User: The target is small ribosomal subunit protein bS6 from Verrucomicrobiota.

Target sequence: MKKYTATFILDTRSYQDPVENLIERLKGVMESVGCKIENVENMGQRAFARTTDKKFPAGIYVRIKFEGPASANSQIKEKLRLDKTVNRVLVLAD

Starting binder: SLSRRQLEEVRRYIEEIFALFDEVERDPGRALELLREILRKIIEAFAIQGERPAGLEFKSVEDMYDQLQFVLMVLKDRHAAAVREYEAQ

Predicted starting complex, target first:
Amino acid sequence: MKKYTATFILDTRSYQDPVENLIERLKGVMESVGCKIENVENMGQRAFARTTDKKFPAGIYVRIKFEGPASANSQIKEKLRLDKTVNRVLVLAD
Amino acid sequence: SLSRRQLEEVRRYIEEIFALFDEVERDPGRALELLREILRKIIEAFAIQGERPAGLEFKSVEDMYDQLQFVLMVLKDRHAAAVREYEAQ
Repeated sequence: MKKYTATFILDTRSYQDPVENLIERLKGVMESVGCKIENVENMGQRAFARTTDKKFPAGIYVRIKFEGPASANSQIKEKLRLDKTVNRVLVLAD
Repeated sequence: SLSRRQLEEVRRYIEEIFALFDEVERDPGRALELLREILRKIIEAFAIQGERPAGLEFKSVEDMYDQLQFVLMVLKDRHAAAVREYEAQ
């Protein structure tokens, strides 16, 4: 079990519920692959430095600190692969 | 916490990475070479900040371009936070 920080970019353009519900769903996915959530920060909507899709110039950034197995990063990405509300995820090891 | 020298070093890495992205756009024939250099500099900059990206995988040159743009944004955000922490001392 190691400590990590995940940064998510969320695409909520077609999401009809409060973003907090989406964040709770992300936490559930992470917990399902053995992660223990330590901290969640909703960083709010932020514009991208370089826009490759003009219809999507900004997204909601969420930072989650967690402990998990080394395999957690790949498992999180696989479980979210088809989720249109998760645009990107980056996992940083401390 | 980071020293002033370390913060300035990361700032210089970020500037160099932006310039390399501009080169990718000007010279698509060298895109893979340039994106590999961008990745190296990103990893080195994160290391100065005591951080390591985990599980980066690239499906294509286009995917690599898009992912590294996102990773650069995270690097900038972490650097800005470190600058604010330094200034609050």

Reply: The structures and binding effects here are model predictions, so experiments might show something different.

User: What does p.Phe18Glu do to the starting binder?

Reply: The modelled interaction gets stronger. In the binder's first helix, Phe18 only grazes target Ala49 and Arg50, whereas glutamate forms a salt bridge with that arginine. The charge pairing probably explains the gain, even though binder Met73 loses its packing against target Ala49. This candidate becomes the template, the best design so far and the basis for further swaps.

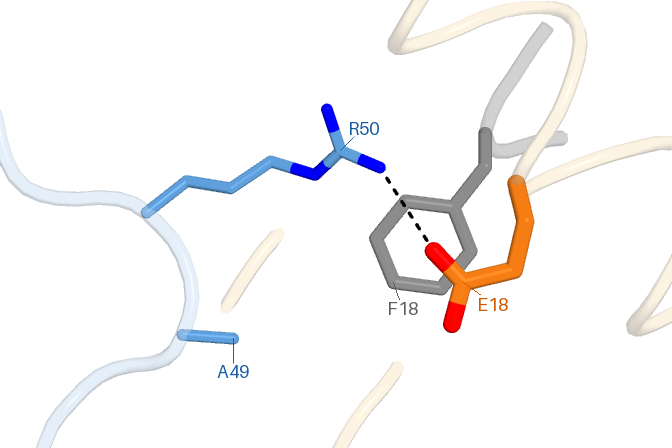
The p.Phe18Glu swap, with the old side chain in gray, the new one in orange, and target Ala49 and Arg50 in blue. Dashes in these pictures mark polar contacts in a single prediction; the text counts only contacts that most of the models share.

User: How does p.Val74Ser fare?

Reply: By the model, this candidate is far less likely to bind. Binder Val74, in the third helix, rests against Thr7 and Leu90 on the target's strands. Serine keeps only a glancing contact with Leu90, suggesting that a small polar group cannot replace the nonpolar packing. Valine stays.

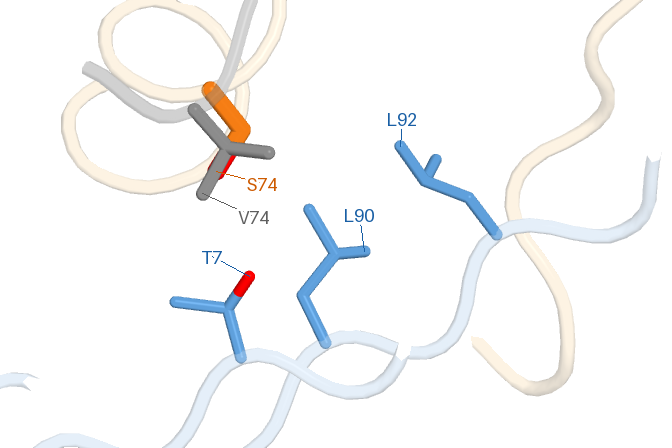
The p.Val74Ser swap beside target Thr7, Leu90 and Leu92.

User: What about p.Phe70Lys?

Reply: Binding becomes much less likely in the model, and the swap is dropped. Binder Phe70, also in the third helix, covers target Thr7, Ile9, Tyr61, Arg88, Val89 and Leu90. The lysine candidate cannot be placed reliably, so its contacts are unknown. A positive charge plausibly suits neither this largely nonpolar patch nor the neighboring Arg88.

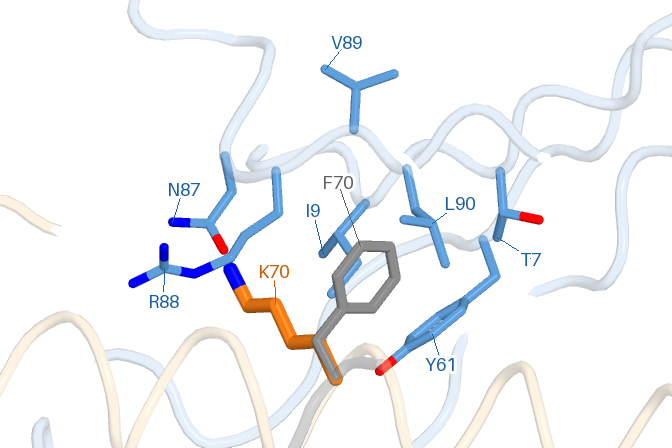
The p.Phe70Lys candidate laid onto the template's pose, near target Ile9, Tyr61, Arg88 and Leu90.

User: What happens with p.Asp22Glu + p.Asp66Glu + p.Phe70Leu?

Reply: The modelled interaction gets much weaker, so the template stands. Binder position 22 loses its salt bridge to target Arg50, and binder Glu18 and Phe21 lose their bridge and packing there too. Binder position 66 still lies against target Thr52 but trades its hydrogen bond for a salt bridge with target Arg88. Of the target patch that phenylalanine covers, leucine reaches only Ile9 and Arg88. Losses at either site could matter, and this candidate cannot separate them.

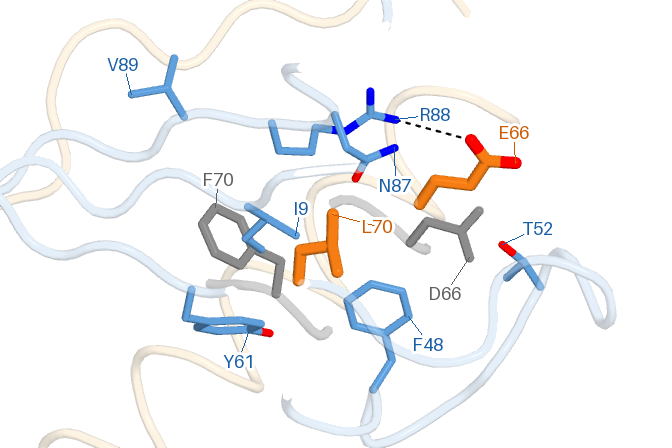
The p.Asp66Glu + p.Phe70Leu swaps, with target residues including Ile9, Thr52, Tyr61 and Arg88.

User: And p.Phe70Leu alone?

Reply: It also greatly weakens the modelled interaction. Leucine touches target Ile9, Arg88 and Leu90 but misses Thr7, Tyr61 and Val89. In this template, the smaller side chain seems to cover too little of the patch despite being hydrophobic. The template keeps phenylalanine.

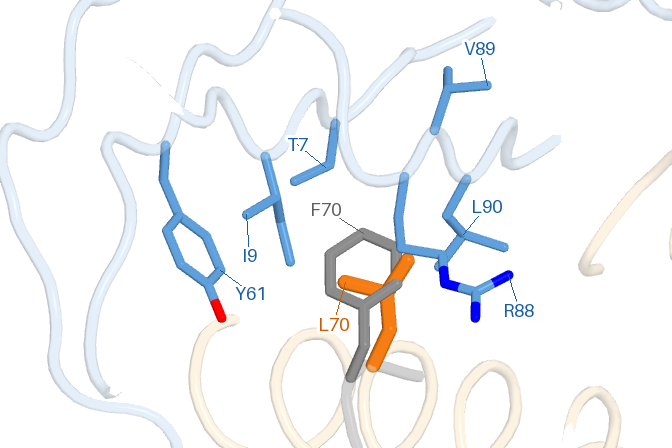
The p.Phe70Leu swap among target Thr7, Ile9, Tyr61, Arg88, Val89 and Leu90.

User: What does p.Val74Leu give?

Reply: A candidate far less likely to bind, by the model. Leucine meets target Thr7 and Leu90 just as valine does, so those contacts do not explain the drop. Elsewhere, binder Met73 loses its packing against target Tyr61, and binder Arg52 moves away from target Lys2. The longer side chain may disturb the surrounding fit. With serine also faring poorly, the site appears to prefer something compact and nonpolar, and valine remains.

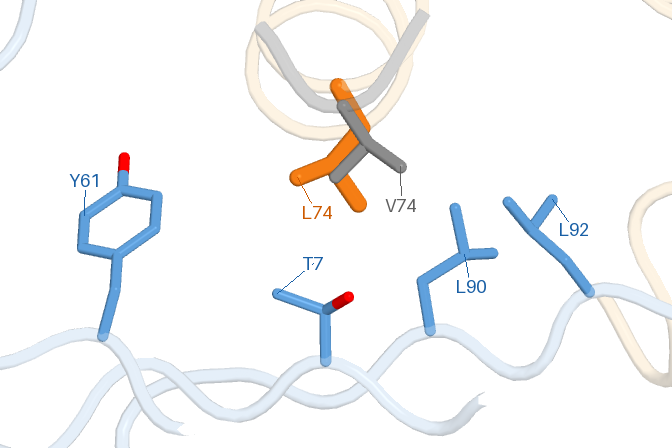
The p.Val74Leu swap with target Thr7, Tyr61, Leu90 and Leu92.

User: How about p.Glu25Phe + p.Gln69Trp?

Reply: The modelled interaction weakens sharply, and neither swap is kept. Binder position 25 goes from a salt bridge with target Arg50 to a faint touch. At binder position 69, tryptophan retains glutamine's packing against Arg50 and adds target Ala49. Binder Tyr65 gains a hydrogen bond to Arg50, but binder Glu18 and Phe21 lose their bridge and packing. Aromatic bulk may be a poor substitute for acids around this arginine, though neither swap can be blamed individually.

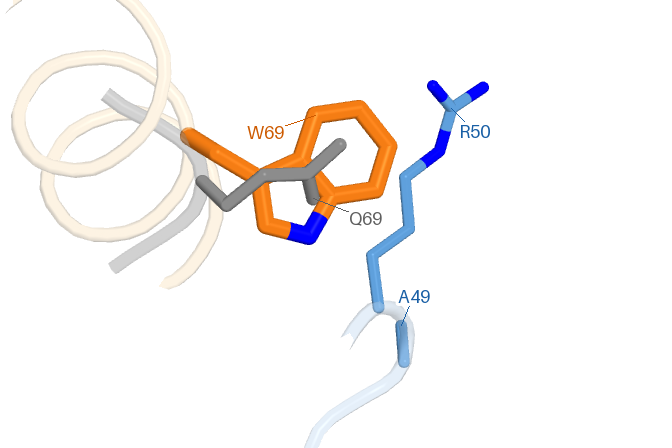
The p.Gln69Trp swap next to target Ala49 and Arg50.

User: What is the effect of p.Arg52Lys?

Reply: Predicted binding is about the same. In a binder loop, Arg52 lies against target Ala93, shares a backbone hydrogen bond with it, and sits near the like charge of target Lys2. Lysine keeps only the backbone bond, which needs no particular side chain, and binder Tyr65 loses its packing against target Thr52. The template is unchanged.

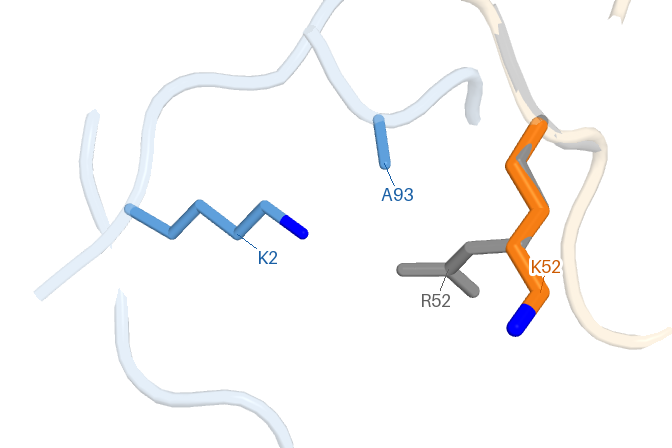
The p.Arg52Lys swap with target Lys2 and Ala93.

User: And p.Ala54Val?

Reply: This candidate is more likely to bind, by the model, and becomes the template. Alanine in the binder loop already touches target Val91 and pairs with its backbone. Valine preserves that, adds packing against target Asn73 and Ala93, and gains a hydrogen bond from its backbone to target Lys77. Binder Arg52 also moves clear of target Lys2. The larger nonpolar group probably fills space that alanine leaves open.

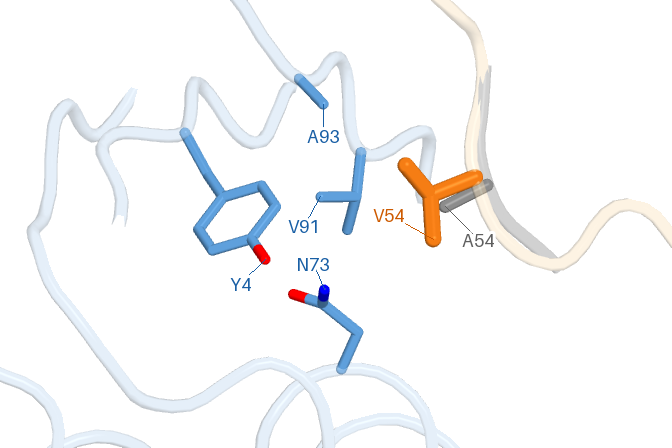
The p.Ala54Val swap among target Tyr4, Asn73, Val91 and Ala93.

User: What comes of p.Glu51Val + p.Glu62Arg?

Reply: Together they strengthen the modelled interaction, and both enter the template. Binder Glu51, in the loop, sits near the like charge of target Asp94, while valine instead nestles against target Leu92 and Ala93. In the third helix, binder Glu62 has no stable partner, but arginine hydrogen-bonds to the backbone of target Thr52. Binder Arg78 also no longer sits near target Arg63. Less repulsion, added packing and the new bond could all contribute.

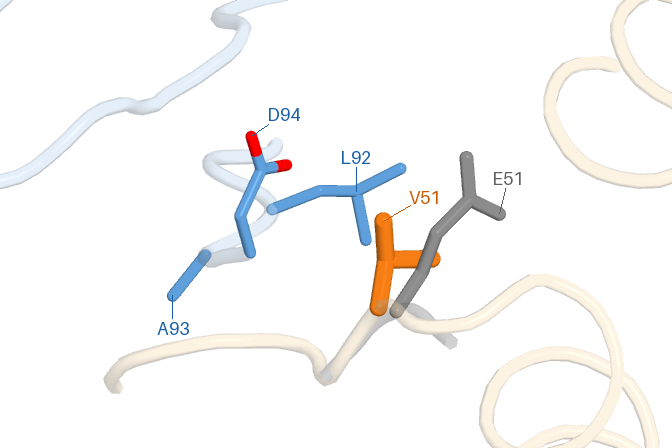
The p.Glu51Val swap beside target Leu92, Ala93 and Asp94.

User: How does p.Glu44Arg compare?

Reply: The modelled interaction is essentially unchanged. Neither side chain at this position in the binder's second helix makes lasting contact with the target, which probably explains why reversing the charge matters so little. Glutamate stays.

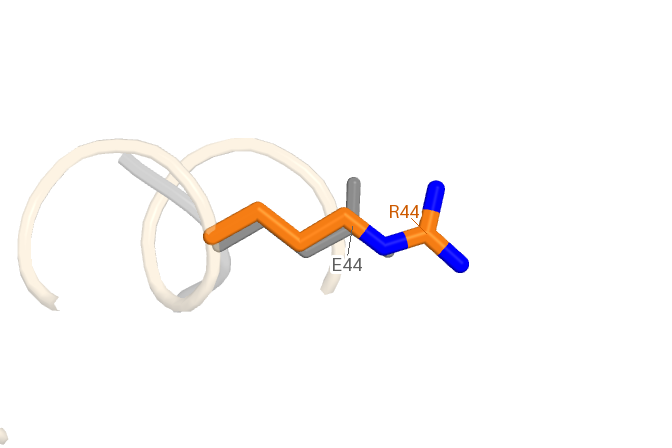
The p.Glu44Arg swap, with no target residue near enough to draw.

User: What about p.Arg52Ile + p.Arg62Lys?

Reply: By the model, binding is about as likely as before, and the template holds. Isoleucine gives up arginine's packing against target Ala93 but preserves the backbone bond. Lysine at binder position 62 merely brushes target Thr52, losing the hydrogen bond. Neither lost contact looks essential, although the swaps could offset each other.

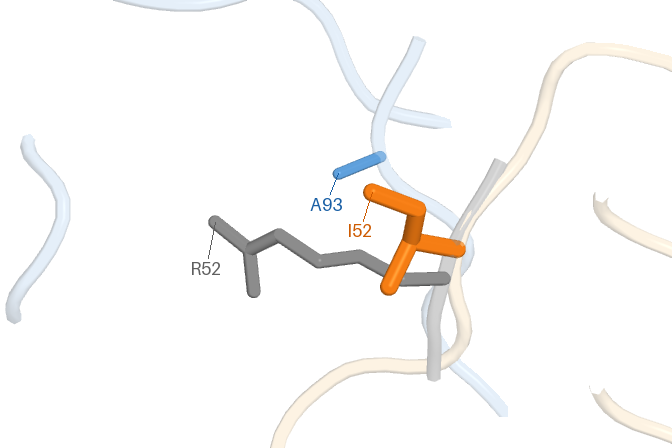
The p.Arg52Ile swap next to target Ala93.

User: What happens with p.Gly55Tyr + p.Phe70Leu + p.Val71Met?

Reply: The modelled interaction gets stronger, and this candidate becomes the template. In the binder loop, Gly55 offers a backbone hydrogen bond to target Lys77, whereas tyrosine lies against Ser74 and Lys77 on a target helix. Binder Met71, like the valine it replaces, meets target Leu90. Binder Leu70 now reaches target Ile9, Tyr61, Arg88, Val89 and Leu90, missing only Thr7 from phenylalanine's patch.

Nearby, binder Gln67 gains hydrogen bonds to target Arg88 and the Val89 backbone, and binder Met73 settles against target Arg46. Binder Asp77 loses its salt bridge to target Arg63, and binder Arg78 leaves target Leu92.

Since p.Phe70Leu alone sharply weakens predicted binding in an earlier template, its surroundings seem to decide how well it fits. That does not show that leucine itself helps, and no single swap earns the credit.

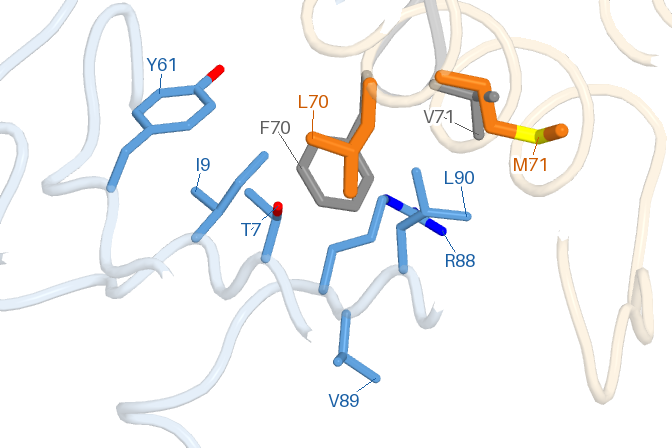
The p.Phe70Leu + p.Val71Met swaps against target Thr7, Ile9, Tyr61, Arg88, Val89 and Leu90.

User: And p.Arg62Asn + p.Gln69Asp?

Reply: Predicted binding stays roughly level, so neither is adopted. Asparagine touches target Thr52 without arginine's bond to its backbone. Aspartate keeps glutamine's packing against target Arg50 and the bond to its backbone, and adds a salt bridge. However, binder Asp22 and Glu25 lose their bridges to Arg50, suggesting that it simply changes partners. Binder Asp66 also gains packing and a bond to the backbone at target Thr52, while binder Leu70 slips off target Val89.

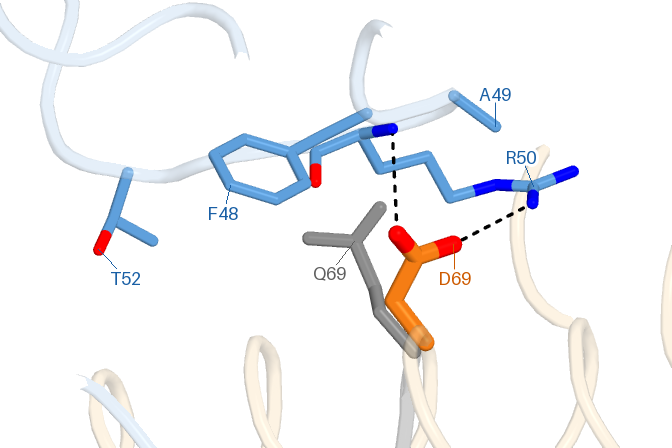
The p.Gln69Asp swap with target Phe48, Ala49, Arg50 and Thr52.

User: What does p.Arg52Glu do?

Reply: It leaves the modelled interaction about the same, and arginine stays. Glutamate removes the like-charge pairing with target Lys2 and loses packing against target Ala93, while binder Tyr55 gains a backbone bond to target Lys77. The backbone bond to Ala93 survives, as with lysine and isoleucine, so this position seems to work mainly through its main chain.

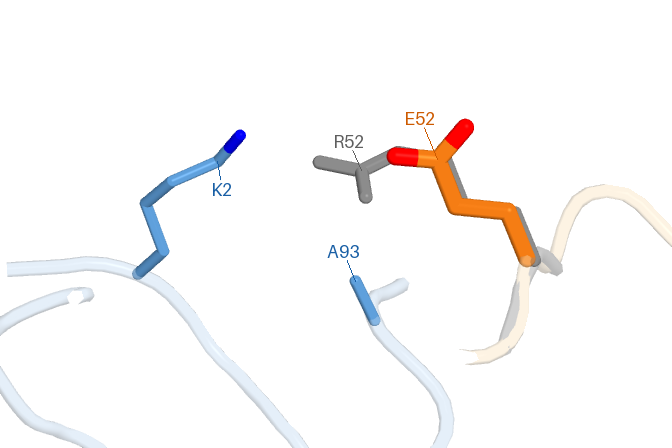
The p.Arg52Glu swap beside target Lys2 and Ala93.

User: How does p.Asp66Glu fare alone?

Reply: The model finds binding about equally likely, and the template keeps aspartate. Both acids hydrogen-bond to target Thr52 and form a salt bridge with target Arg88. The longer glutamate adds packing against Thr52, with no evident benefit.

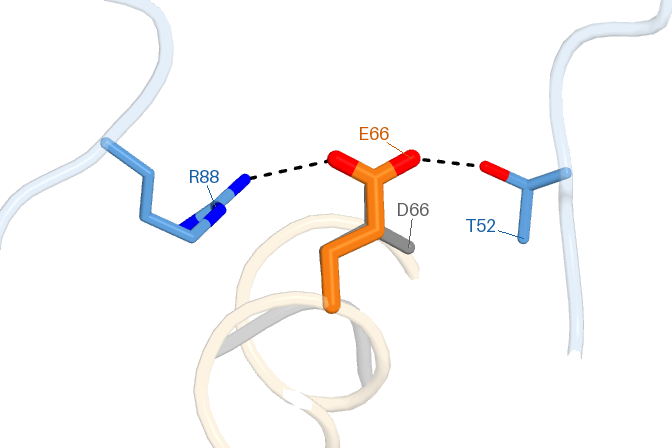
The p.Asp66Glu swap with target Thr52 and Arg88.

User: Which candidate is best overall?

Reply: The one carrying p.Phe18Glu + p.Glu51Val + p.Ala54Val + p.Gly55Tyr + p.Glu62Arg + p.Phe70Leu + p.Val71Met. By the model, it is far more likely to bind than the starting binder, and its interface is predicted with confidence.

Its sequence: SLSRRQLEEVRRYIEEIEALFDEVERDPGRALELLREILRKIIEAFAIQGVRPVYLEFKSVRDMYDQLQLMLMVLKDRHAAAVREYEAQ

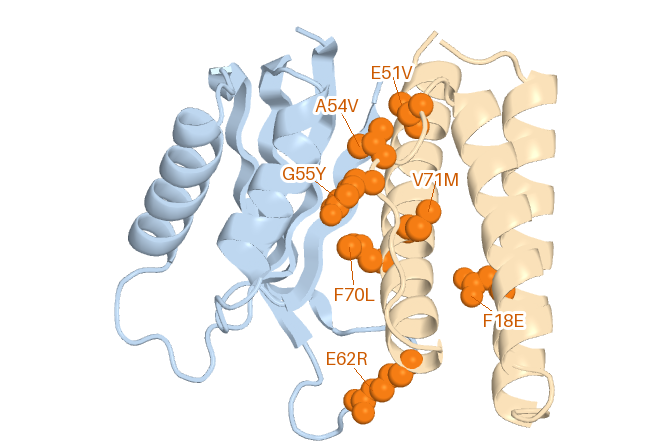
The whole complex, with the target in pale blue, the binder in pale orange, and side chains that differ from the start as orange spheres.

User: What does this target want from a binder?

Reply: The predictions favor a closely fitted nonpolar face on the third helix. That means a hydrophobic residue at binder position 70 spanning target Ile9, Tyr61 and Leu90, another at 71, and compact valine at 74. Phenylalanine serves at 70, while leucine fares well only in a setting that includes binder Tyr55 and Met71.

In the binder loop, they favor backbone pairing with target Val91 and Ala93, with valines at binder positions 51 and 54 and tyrosine at 55, though only 54 is assessed alone. They also favor acids at binder positions 18, 22 and 25 around target Arg50, and the best design has acids at 63 and 66 facing target Arg88. Binder positions 44, 52 and probably 62 tolerate variety.

They disfavor lysine at binder position 70, serine or leucine at 74, and paired aromatic swaps at 25 and 69 that cost target Arg50 its acidic partners.